Interviewer: The binder covers a largely helical surface near the start of a Solanaceae protein, the Retrotransposon Copia-like N-terminal domain-containing protein.

The target sequence is: MSNLSKLEFVALDVTGKNYLSWVLNAEIHLAAKGFDATITQGNEASSQDKAKTMIFIHHHLDEGLKIEYLTVKDSLELWTDLKERYDHLKATMLPTARYE

The starting design, a 92-residue minibinder, is: SRRRRARPRTPAARARLRRARRAAAIVRLGARAVRRLRELRDVADEDQLNDLINVVVRFGEASLEWIREEDEDGDLADAKEEIEDQVAEARQ

A model of the two together, with the target as the first chain:
């Protein structure tokens, strides 16, 4: 776990400008810690693992975001809420249909 | 008459299993990250793409350093090769 601490990454900006790199970094760090299940739909992750994931995500949120999400208590819920707020890939990755 | 289904019972045997599992998970995550980078290449702006490339490369490099320090008897050689391939692909 600690040997990957060299992968420091910047907290999620309130504007979401760094969301793409932030989410990839967070997924990598959580997977390295064995916490993949805590952010997976339908998971049976332990309460302890979910709590550790919550601490990790909050540690990597801008201070305003920490306060805004203080009442969210489930790691998958927090992860999903952030994705819905900041992941605009559908708008930017929409395939262009060919009309021929 | 080998006992292929015996569970590792010693601390050293459990540590060896944990390292193998961690390496396999790292390879799978790296493969997913490379695929994500490939998908985003057409839509990310240049700065976003450079940031994404750096995430993949730095993860792979840290993982290779971990393998160099922790591998015993070449147990992680396949994982090492896969991670090297992932880093090379991210950089192209």
């Amino acid at each position: 776990m600690s040997n990957l601490s060299k992968l420091e990454f910047v907290a999620l900006d309130v504007t979401g400008k760094n969301y793409l790199s932030w989410v990839l970094n967070a997924e990598i760090h959580l997977a390295a810690k064995g916490f993949d299940a805590t952010i997976t739909q339908g998971n049976e992750a332990s309460s302890q693992d979910k709590a550790k994931t919550m601490i990790f995500i909050h540690h990597h949120l801008d201070e305003g975001l920490k306060i805004e999400y203080l009442t969210v208590k489930d790691s998958l819920e927090l992860w999903t809420d952030l994705k819905e707020r900041y992941d605009h890939l559908k708008a930017t990755m929409l395939p262009t249909a060919r009309y021929e | 008459s080998r006992r292929r289904r015996a569970r590792p019972r010693t601390p050293a045997a459990r540590a060896r299993l944990r390292r193998a599992r961690r390496a396999a998970a790292i390879v799978r995550l790296g493969a997913r990250a490379v695929r994500r980078l490939r998908e985003l290449r057409d839509v990310a702006d240049e700065d976003q793409l450079n940031d994404l490339i750096n995430v993949v490369v730095r993860f792979g490099e840290a993982s290779l350093e971990w393998i160099r320090e922790e591998d015993e008897d070449g147990d992680l050689a396949d994982a090492k090769e896969e991670i090297e391939d992932q880093v090379a692909e991210a950089r192209q």

How should I read the comparisons?

Designer: Every structure and binding effect here is computed, not measured. Each step mutates the binder and is compared with the parent sequence, the best design so far.

Interviewer: Take R22H+V55G. R22, in binder helix 1, grazes target M1, N3 and L4; V55, in helix 2, rests against target S21, L24 and N25. How does predicted affinity compare?

Designer: It falls short of the parent sequence. The binder repositions, and H22 meets target L4 and A32, while G55 hardly reaches S21 and L24. Losing valine's side chain may cost packing, but the mutations aren't separated here.

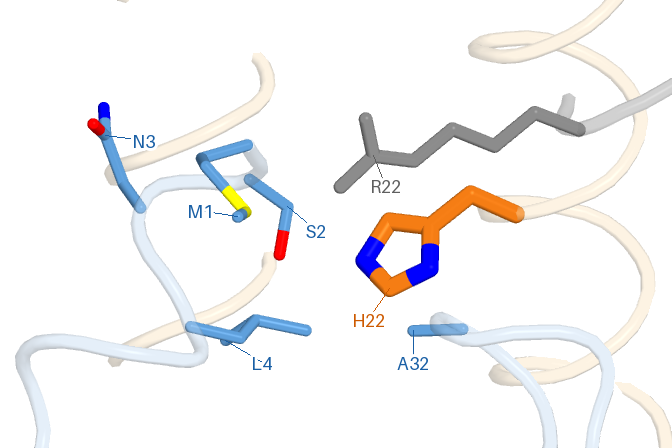
R22H near target M1, N3, L4 and A32, with the old side chain gray, the new one orange and target residues blue. The close-ups each come from a single predicted structure, whose polar contacts are dashed; the text goes by what most predictions agree on, which may be fewer bonds.

Interviewer: In helix 2, F59 lies against target I28, and E65 has no lasting contact. Does F59M+E65G leave predicted binding unchanged?

Designer: No, it goes down. M59 reaches target L4, L7, I28 and H29, so wider contact isn't enough. G65 remains uninvolved, though glycine may weaken the helix.

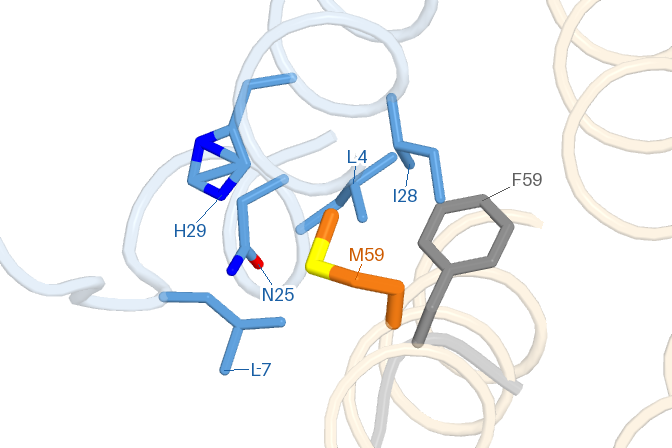
F59M with target L4, L7, I28 and H29.

Interviewer: Q48, in helix 2, brushes target L20. Is Q48E predicted to bind more strongly or more weakly?

Designer: Much more weakly. The binder moves, and E48 only skims target L20 and K90. Perhaps a charge beside leucine is costly without a firm salt bridge.

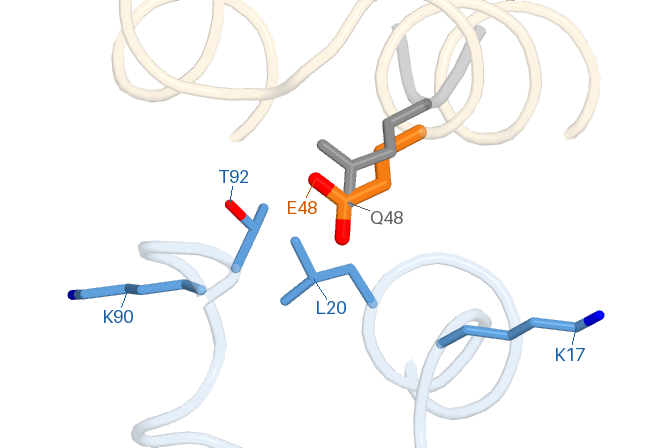
Q48E near target L20 and K90.

Interviewer: In helix 1, R36 grazes target L89, and E39 has no stable partner. What's the computed verdict on R36N+E39Y?

Designer: Unfavourable, with weaker binding. N36 meets target L20 and Y39 meets L89, but the binder shifts and its L40 loses L89. The tyrosine may merely replace an existing contact.

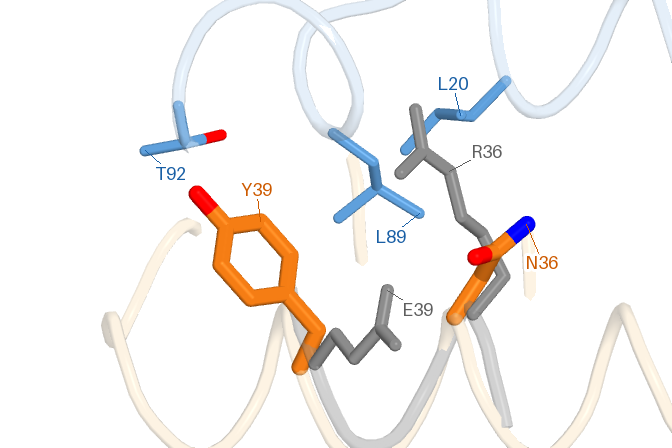
R36N+E39Y near target L20 and L89, with the old binder laid onto the new pose.

Interviewer: Along helix 2, D51 brushes target S21, V55 covers S21, L24 and N25, A62 meets L7, and W66 has no regular partner. Which way does predicted binding move with D51V+V55A+A62L+W66F?

Designer: Sharply downward. The complex can't be placed reliably, so I can't describe new contacts or blame a particular mutation.

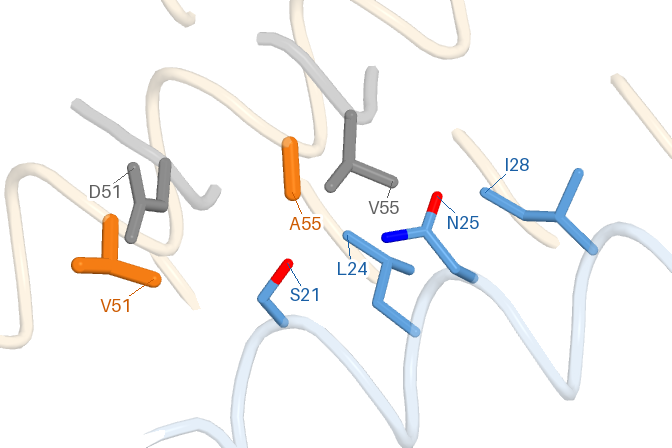
V55A and D51V with target S21, L24, N25 and I28.

Interviewer: V55 and F59 hold their usual contacts, neighbouring V56 skims target L24, and E65 is free. Is V55I+V56L+F59N+E65Y expected to favour binding?

Designer: It strongly disfavours it, again with no trustworthy arrangement. Larger side chains at 55 and 56 might crowd the interface, but that is conjecture.

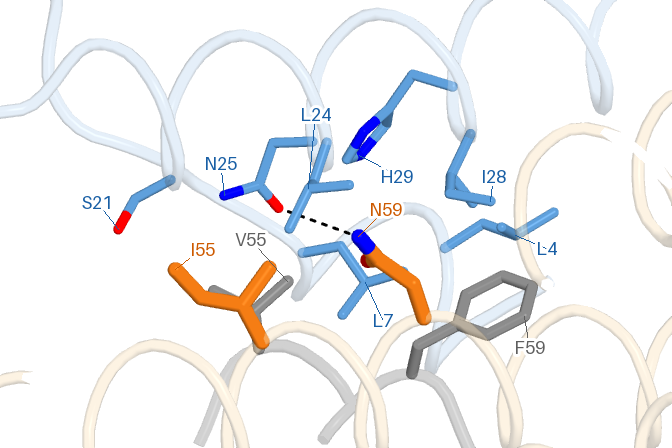
V55I and F59N with target S21, L24, N25, I28 and H29.

Interviewer: How does V55G alone compare in predicted affinity, changing the valine against target S21, L24 and N25?

Designer: It falls far short. G55 scarcely touches S21 and L24, and the binder shifts despite a new hydrogen bond from its D51 to target S21. Valine probably supplies packing and helix stability that glycine can't. Why the loss is milder alongside R22H is unclear.

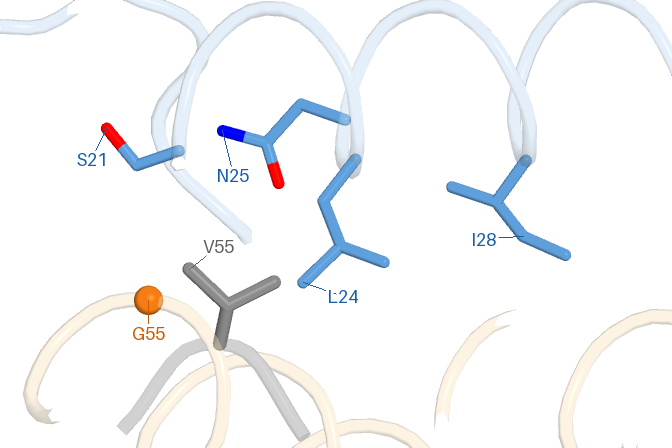
V55G with target S21, L24, N25 and I28.

Interviewer: Does V55N+F59N, making that valine and the phenylalanine against target I28 polar, leave modelled binding unchanged?

Designer: No, it drops. Both asparagines hydrogen-bond to target N25, and N59 keeps I28, but N55 loses L24 as the binder moves. The new bonds may not repay the lost hydrophobic contact.

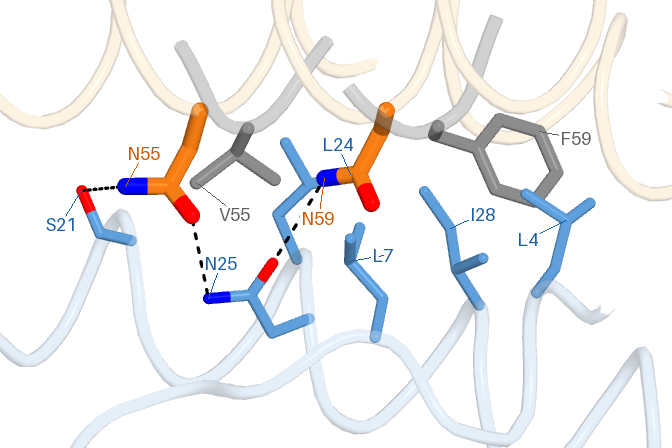
V55N+F59N with target S21, L24, N25 and I28.

Interviewer: R58, in helix 2, just reaches target L7. Is R58A a stronger or weaker binder in the prediction?

Designer: Stronger, and it becomes the parent sequence. A58 still only grazes L7; the gains lie in helix 1. Binder L29 meets target A32, binder R32 forms a salt bridge with target D36, and binder R36 meets target L24. Removing a long, charged side chain may let the helices settle better.

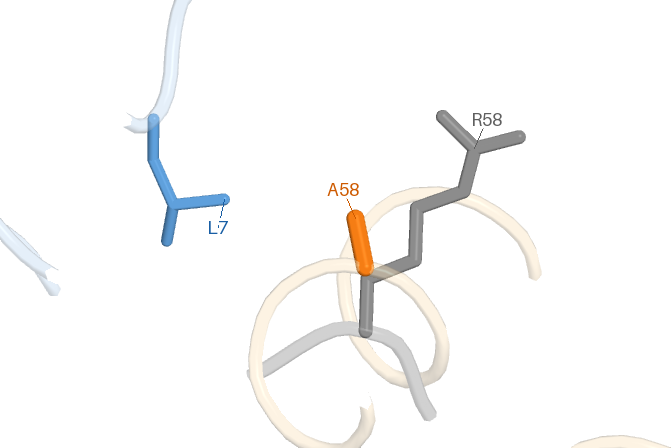
R58A beside target L7.

Interviewer: Now I26 in helix 1 contacts target L4, and Q48 contacts L20. A44, in a loop, brushes target L20, and E65 brushes N3. What's the predicted verdict on I26G+A44D+Q48I+E65S?

Designer: Unfavourable: binding weakens. I48 keeps L20, but the other mutated positions disengage, and binder V55 loses target S21. Stripping away I26's hydrophobic side chain is one plausible cause.

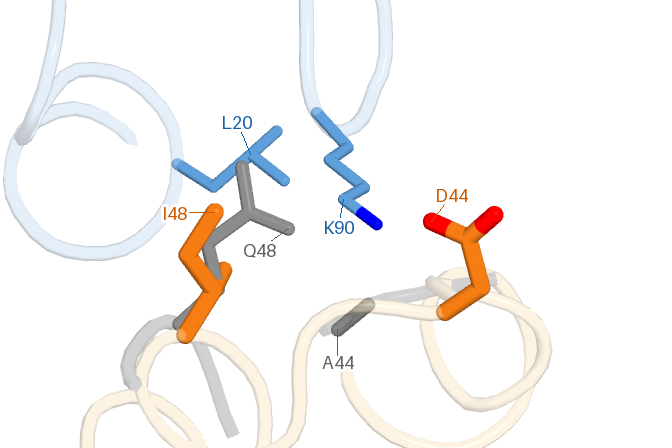
Q48I and A44D near target L20 and K90.

Interviewer: L52, in helix 2, sits against target L20, S21 and L24, and F59 against L4 and I28. Where does L52V+F59N move computed binding?

Designer: Upward, and both mutations are kept. V52 retains L20 and L24, while N59 touches target L7 and I28 and hydrogen-bonds to N25 and H29. The binder repositions, its R32 trading target D36 for E27. Asparagine's amide seems suited to those polar neighbours. Earlier variants with F59N lose, but they also replace V55, so context probably matters.

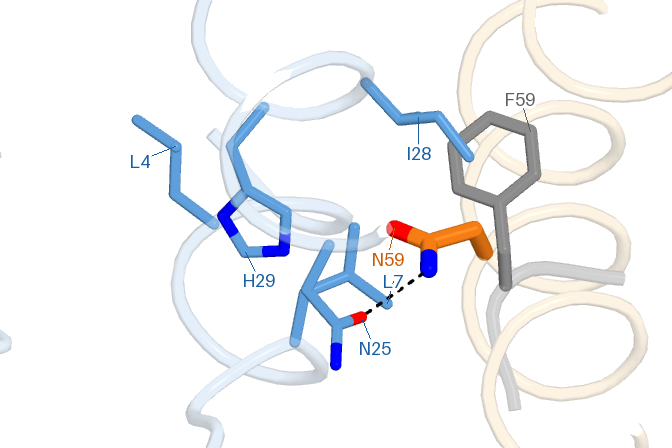
F59N with target L7, N25, I28 and H29.

Interviewer: V55 still spans target S21, L24 and N25. Does V55A favour or disfavour predicted binding?

Designer: It disfavours it. A55 keeps only S21. Binder V56 picks up target L24, but V52 loses it and Q48 loses L20. Alanine suits helices, so missing bulk is the likelier explanation.

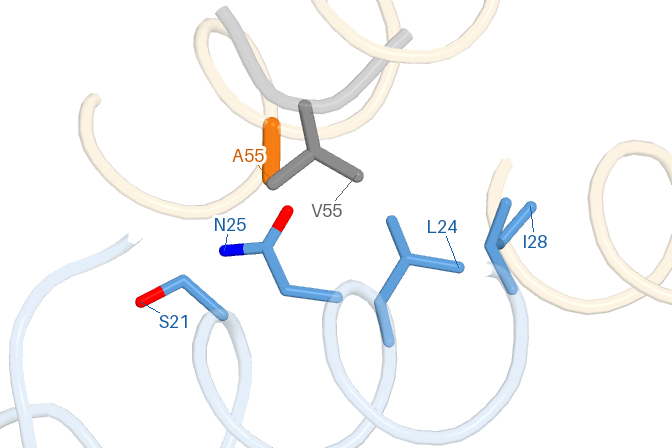
V55A with target S21, L24, N25 and I28.

Interviewer: R22 now lies against target G34, and A62 against N3. How does R22Y+A62Y compare in expected affinity?

Designer: It falls far below the parent sequence, and no dependable complex emerges. Either ring might be too bulky for its site; I can't tell which.

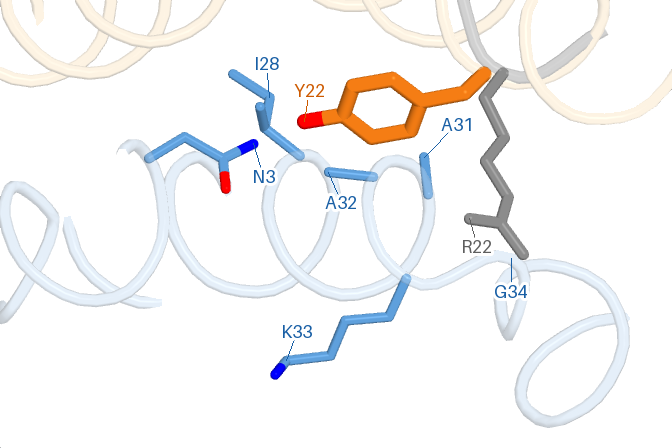
R22Y near target A31, A32, K33 and G34, with the variant laid onto the earlier design's pose.

Interviewer: A23 in helix 1, V43 in the loop, S63 in helix 2 and A79 in helix 3 all lack steady target contacts. Does A23I+V43G+S63L+A79V leave predicted binding unchanged?

Designer: No, it goes up, and all four carry forward. I23 settles against target M1, as do binder R22 and W66, while L63 brushes target M1 and L4. G43 and V79 stay out of contact. Hydrophobic cover for the methionine may explain the gain, though no mutation is isolated.

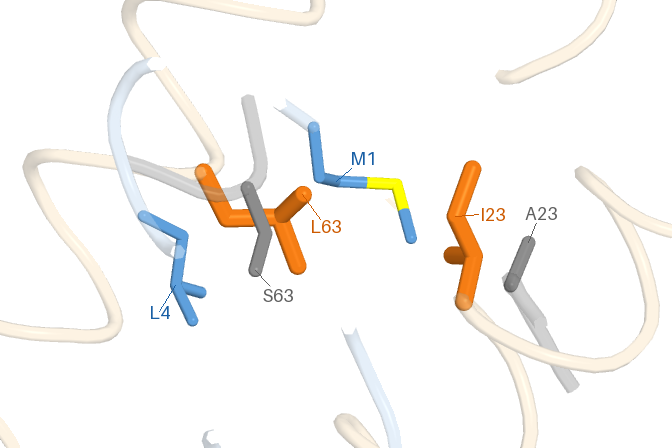
S63L and A23I with target M1 and L4.

Interviewer: N59 hydrogen-bonds to target N25 and H29 and touches I28. Is N59I modelled as stronger or weaker?

Designer: Far weaker. I59 keeps I28 but can't make those bonds. The binder shifts, loosening helix 1 contacts with target M1, L4 and L20. This suggests the amide helps fix the binder's position.

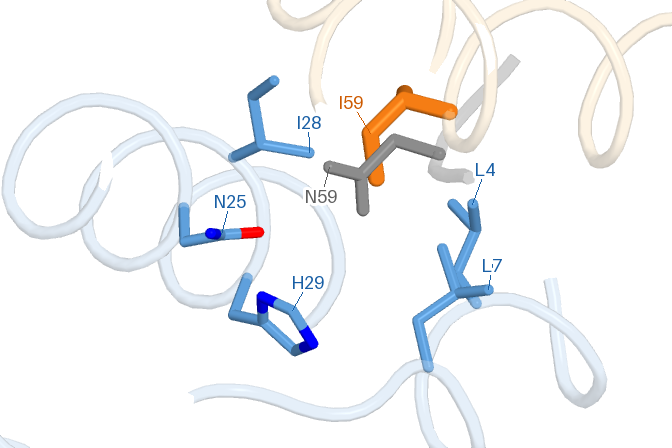
N59I with target N25, I28 and H29.

Interviewer: Binder R36 rests on target L20. What's the computed verdict on R36E?

Designer: Neutral. Binding is about the same, and the parent sequence stays. E36 keeps L20 and adds a salt bridge to target K90. An exposed charge pair may gain little over contact with water.

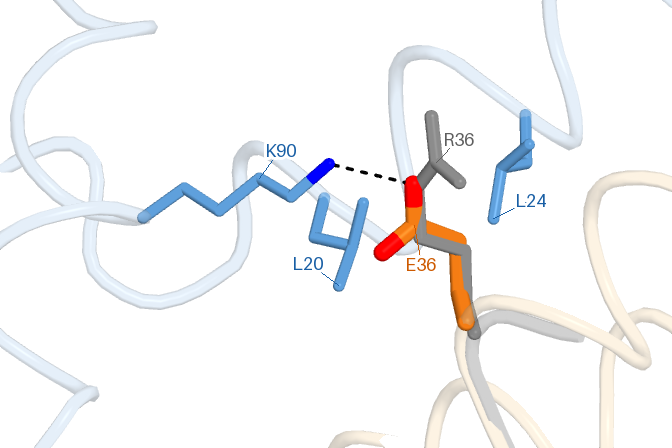
R36E with target L20, L24 and K90.

Interviewer: Binder R22 contacts target M1 and G34 and hydrogen-bonds to the backbone of A32. Binder L29, in helix 1, meets target E27 and I28. A62 meets target N3, L4 and L7, and E65 skims N3. Which way does R22V+L29Y+A62R+E65N move predicted binding?

Designer: Steeply downward. V22 touches target L4 and A32 without the hydrogen bond, Y29 adds L24, R62 keeps only L7, and N65 is free. The binder shifts, and its I23 and I26 lose their partners. Crowding and the lost bond could both contribute.

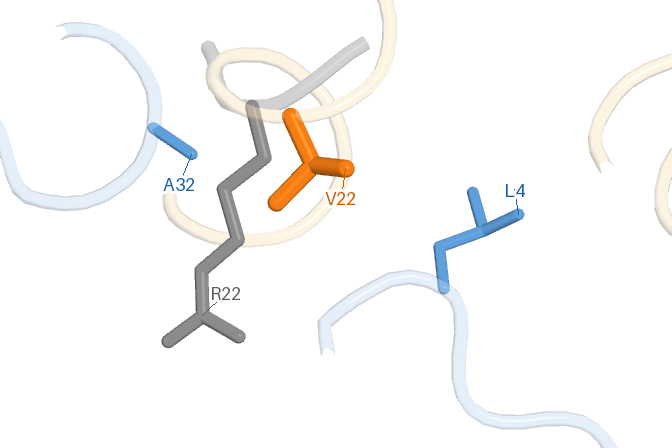
R22V near target L4 and A32, with the old binder laid onto the new pose.

Interviewer: From those same contacts at R22 and L29, is R22M+L29A expected to favour binding?

Designer: It disfavours it. A29 still meets target E27 and I28, but M22 only grazes A31, A32 and G34. Methionine can't replace arginine's hydrogen bond, and the smaller alanine may also cost something.

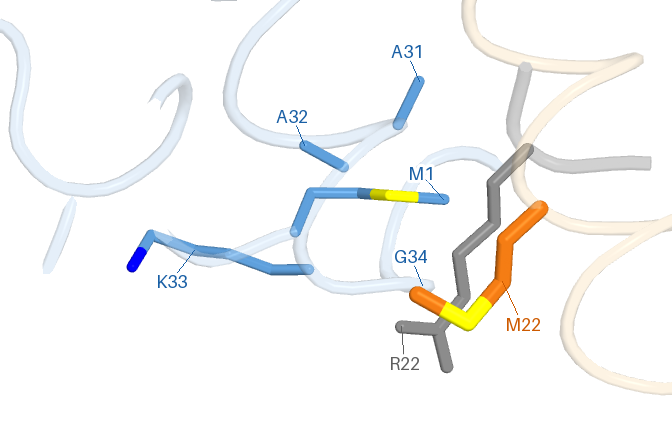
R22M with target M1, A31, A32 and G34.

Interviewer: With V55 against target S21, L24 and N25, and E65 brushing N3, how does V55Q+E65M compare in predicted affinity?

Designer: It falls far short. Q55 hydrogen-bonds to N25 but gives up S21 and L24, and M65 finds no partner. Helix 1 loses contacts too. As with asparagine, a polar bond seems a poor exchange for valine's fit.

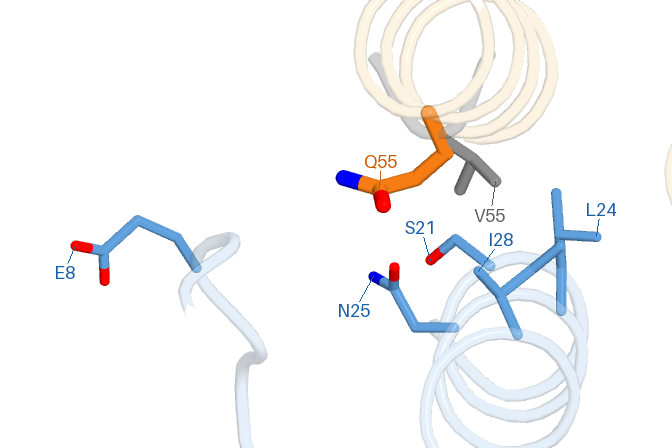
V55Q with target S21, L24, N25 and I28.

Interviewer: Which design is best overall?

Designer: The one carrying A23I+V43G+L52V+R58A+F59N+S63L+A79V. It has a confidently modelled interface and is predicted to bind far better than the start.

Its sequence is: SRRRRARPRTPAARARLRRARRIAAIVRLGARAVRRLRELRDGADEDQLNDVINVVVANGEALLEWIREEDEDGDLADVKEEIEDQVAEARQ

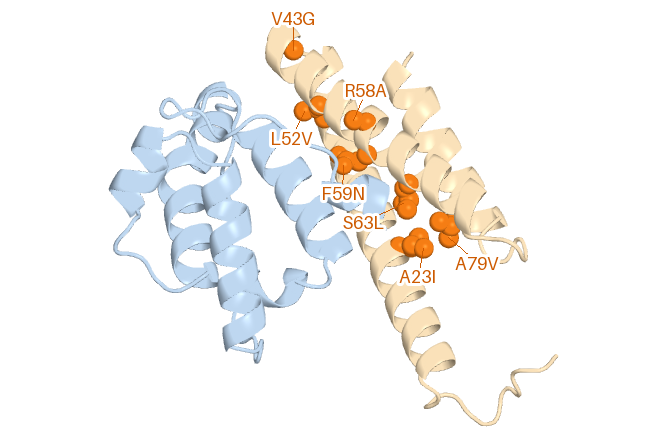
The final complex, with the target pale blue, the binder pale orange and side chains that differ from the start as orange spheres.

Interviewer: What does this target want from a binder?

Designer: The predictions favour compact hydrophobic side chains against target L20 and L24, as binder V52 and V55 provide, with asparagine at 59 bonding to target N25 and H29. They also favour alanine over arginine at 58, and glutamine over glutamate at 48.

With less certainty, since these positions change only in combinations, they favour I23 and I26 covering target M1 and L4, leucine at 29 against target I28, a small residue at 62, and R22 bonding to the target backbone. Binder R32 pairs with target E27 but is never varied, and position 36 accepts either charge.

They argue against shrinking V55 or making it polar, replacing N59 with isoleucine, and probably adding bulk at 62. An extra hydrogen bond or salt bridge is no guarantee of better predicted binding, especially when it costs hydrophobic packing.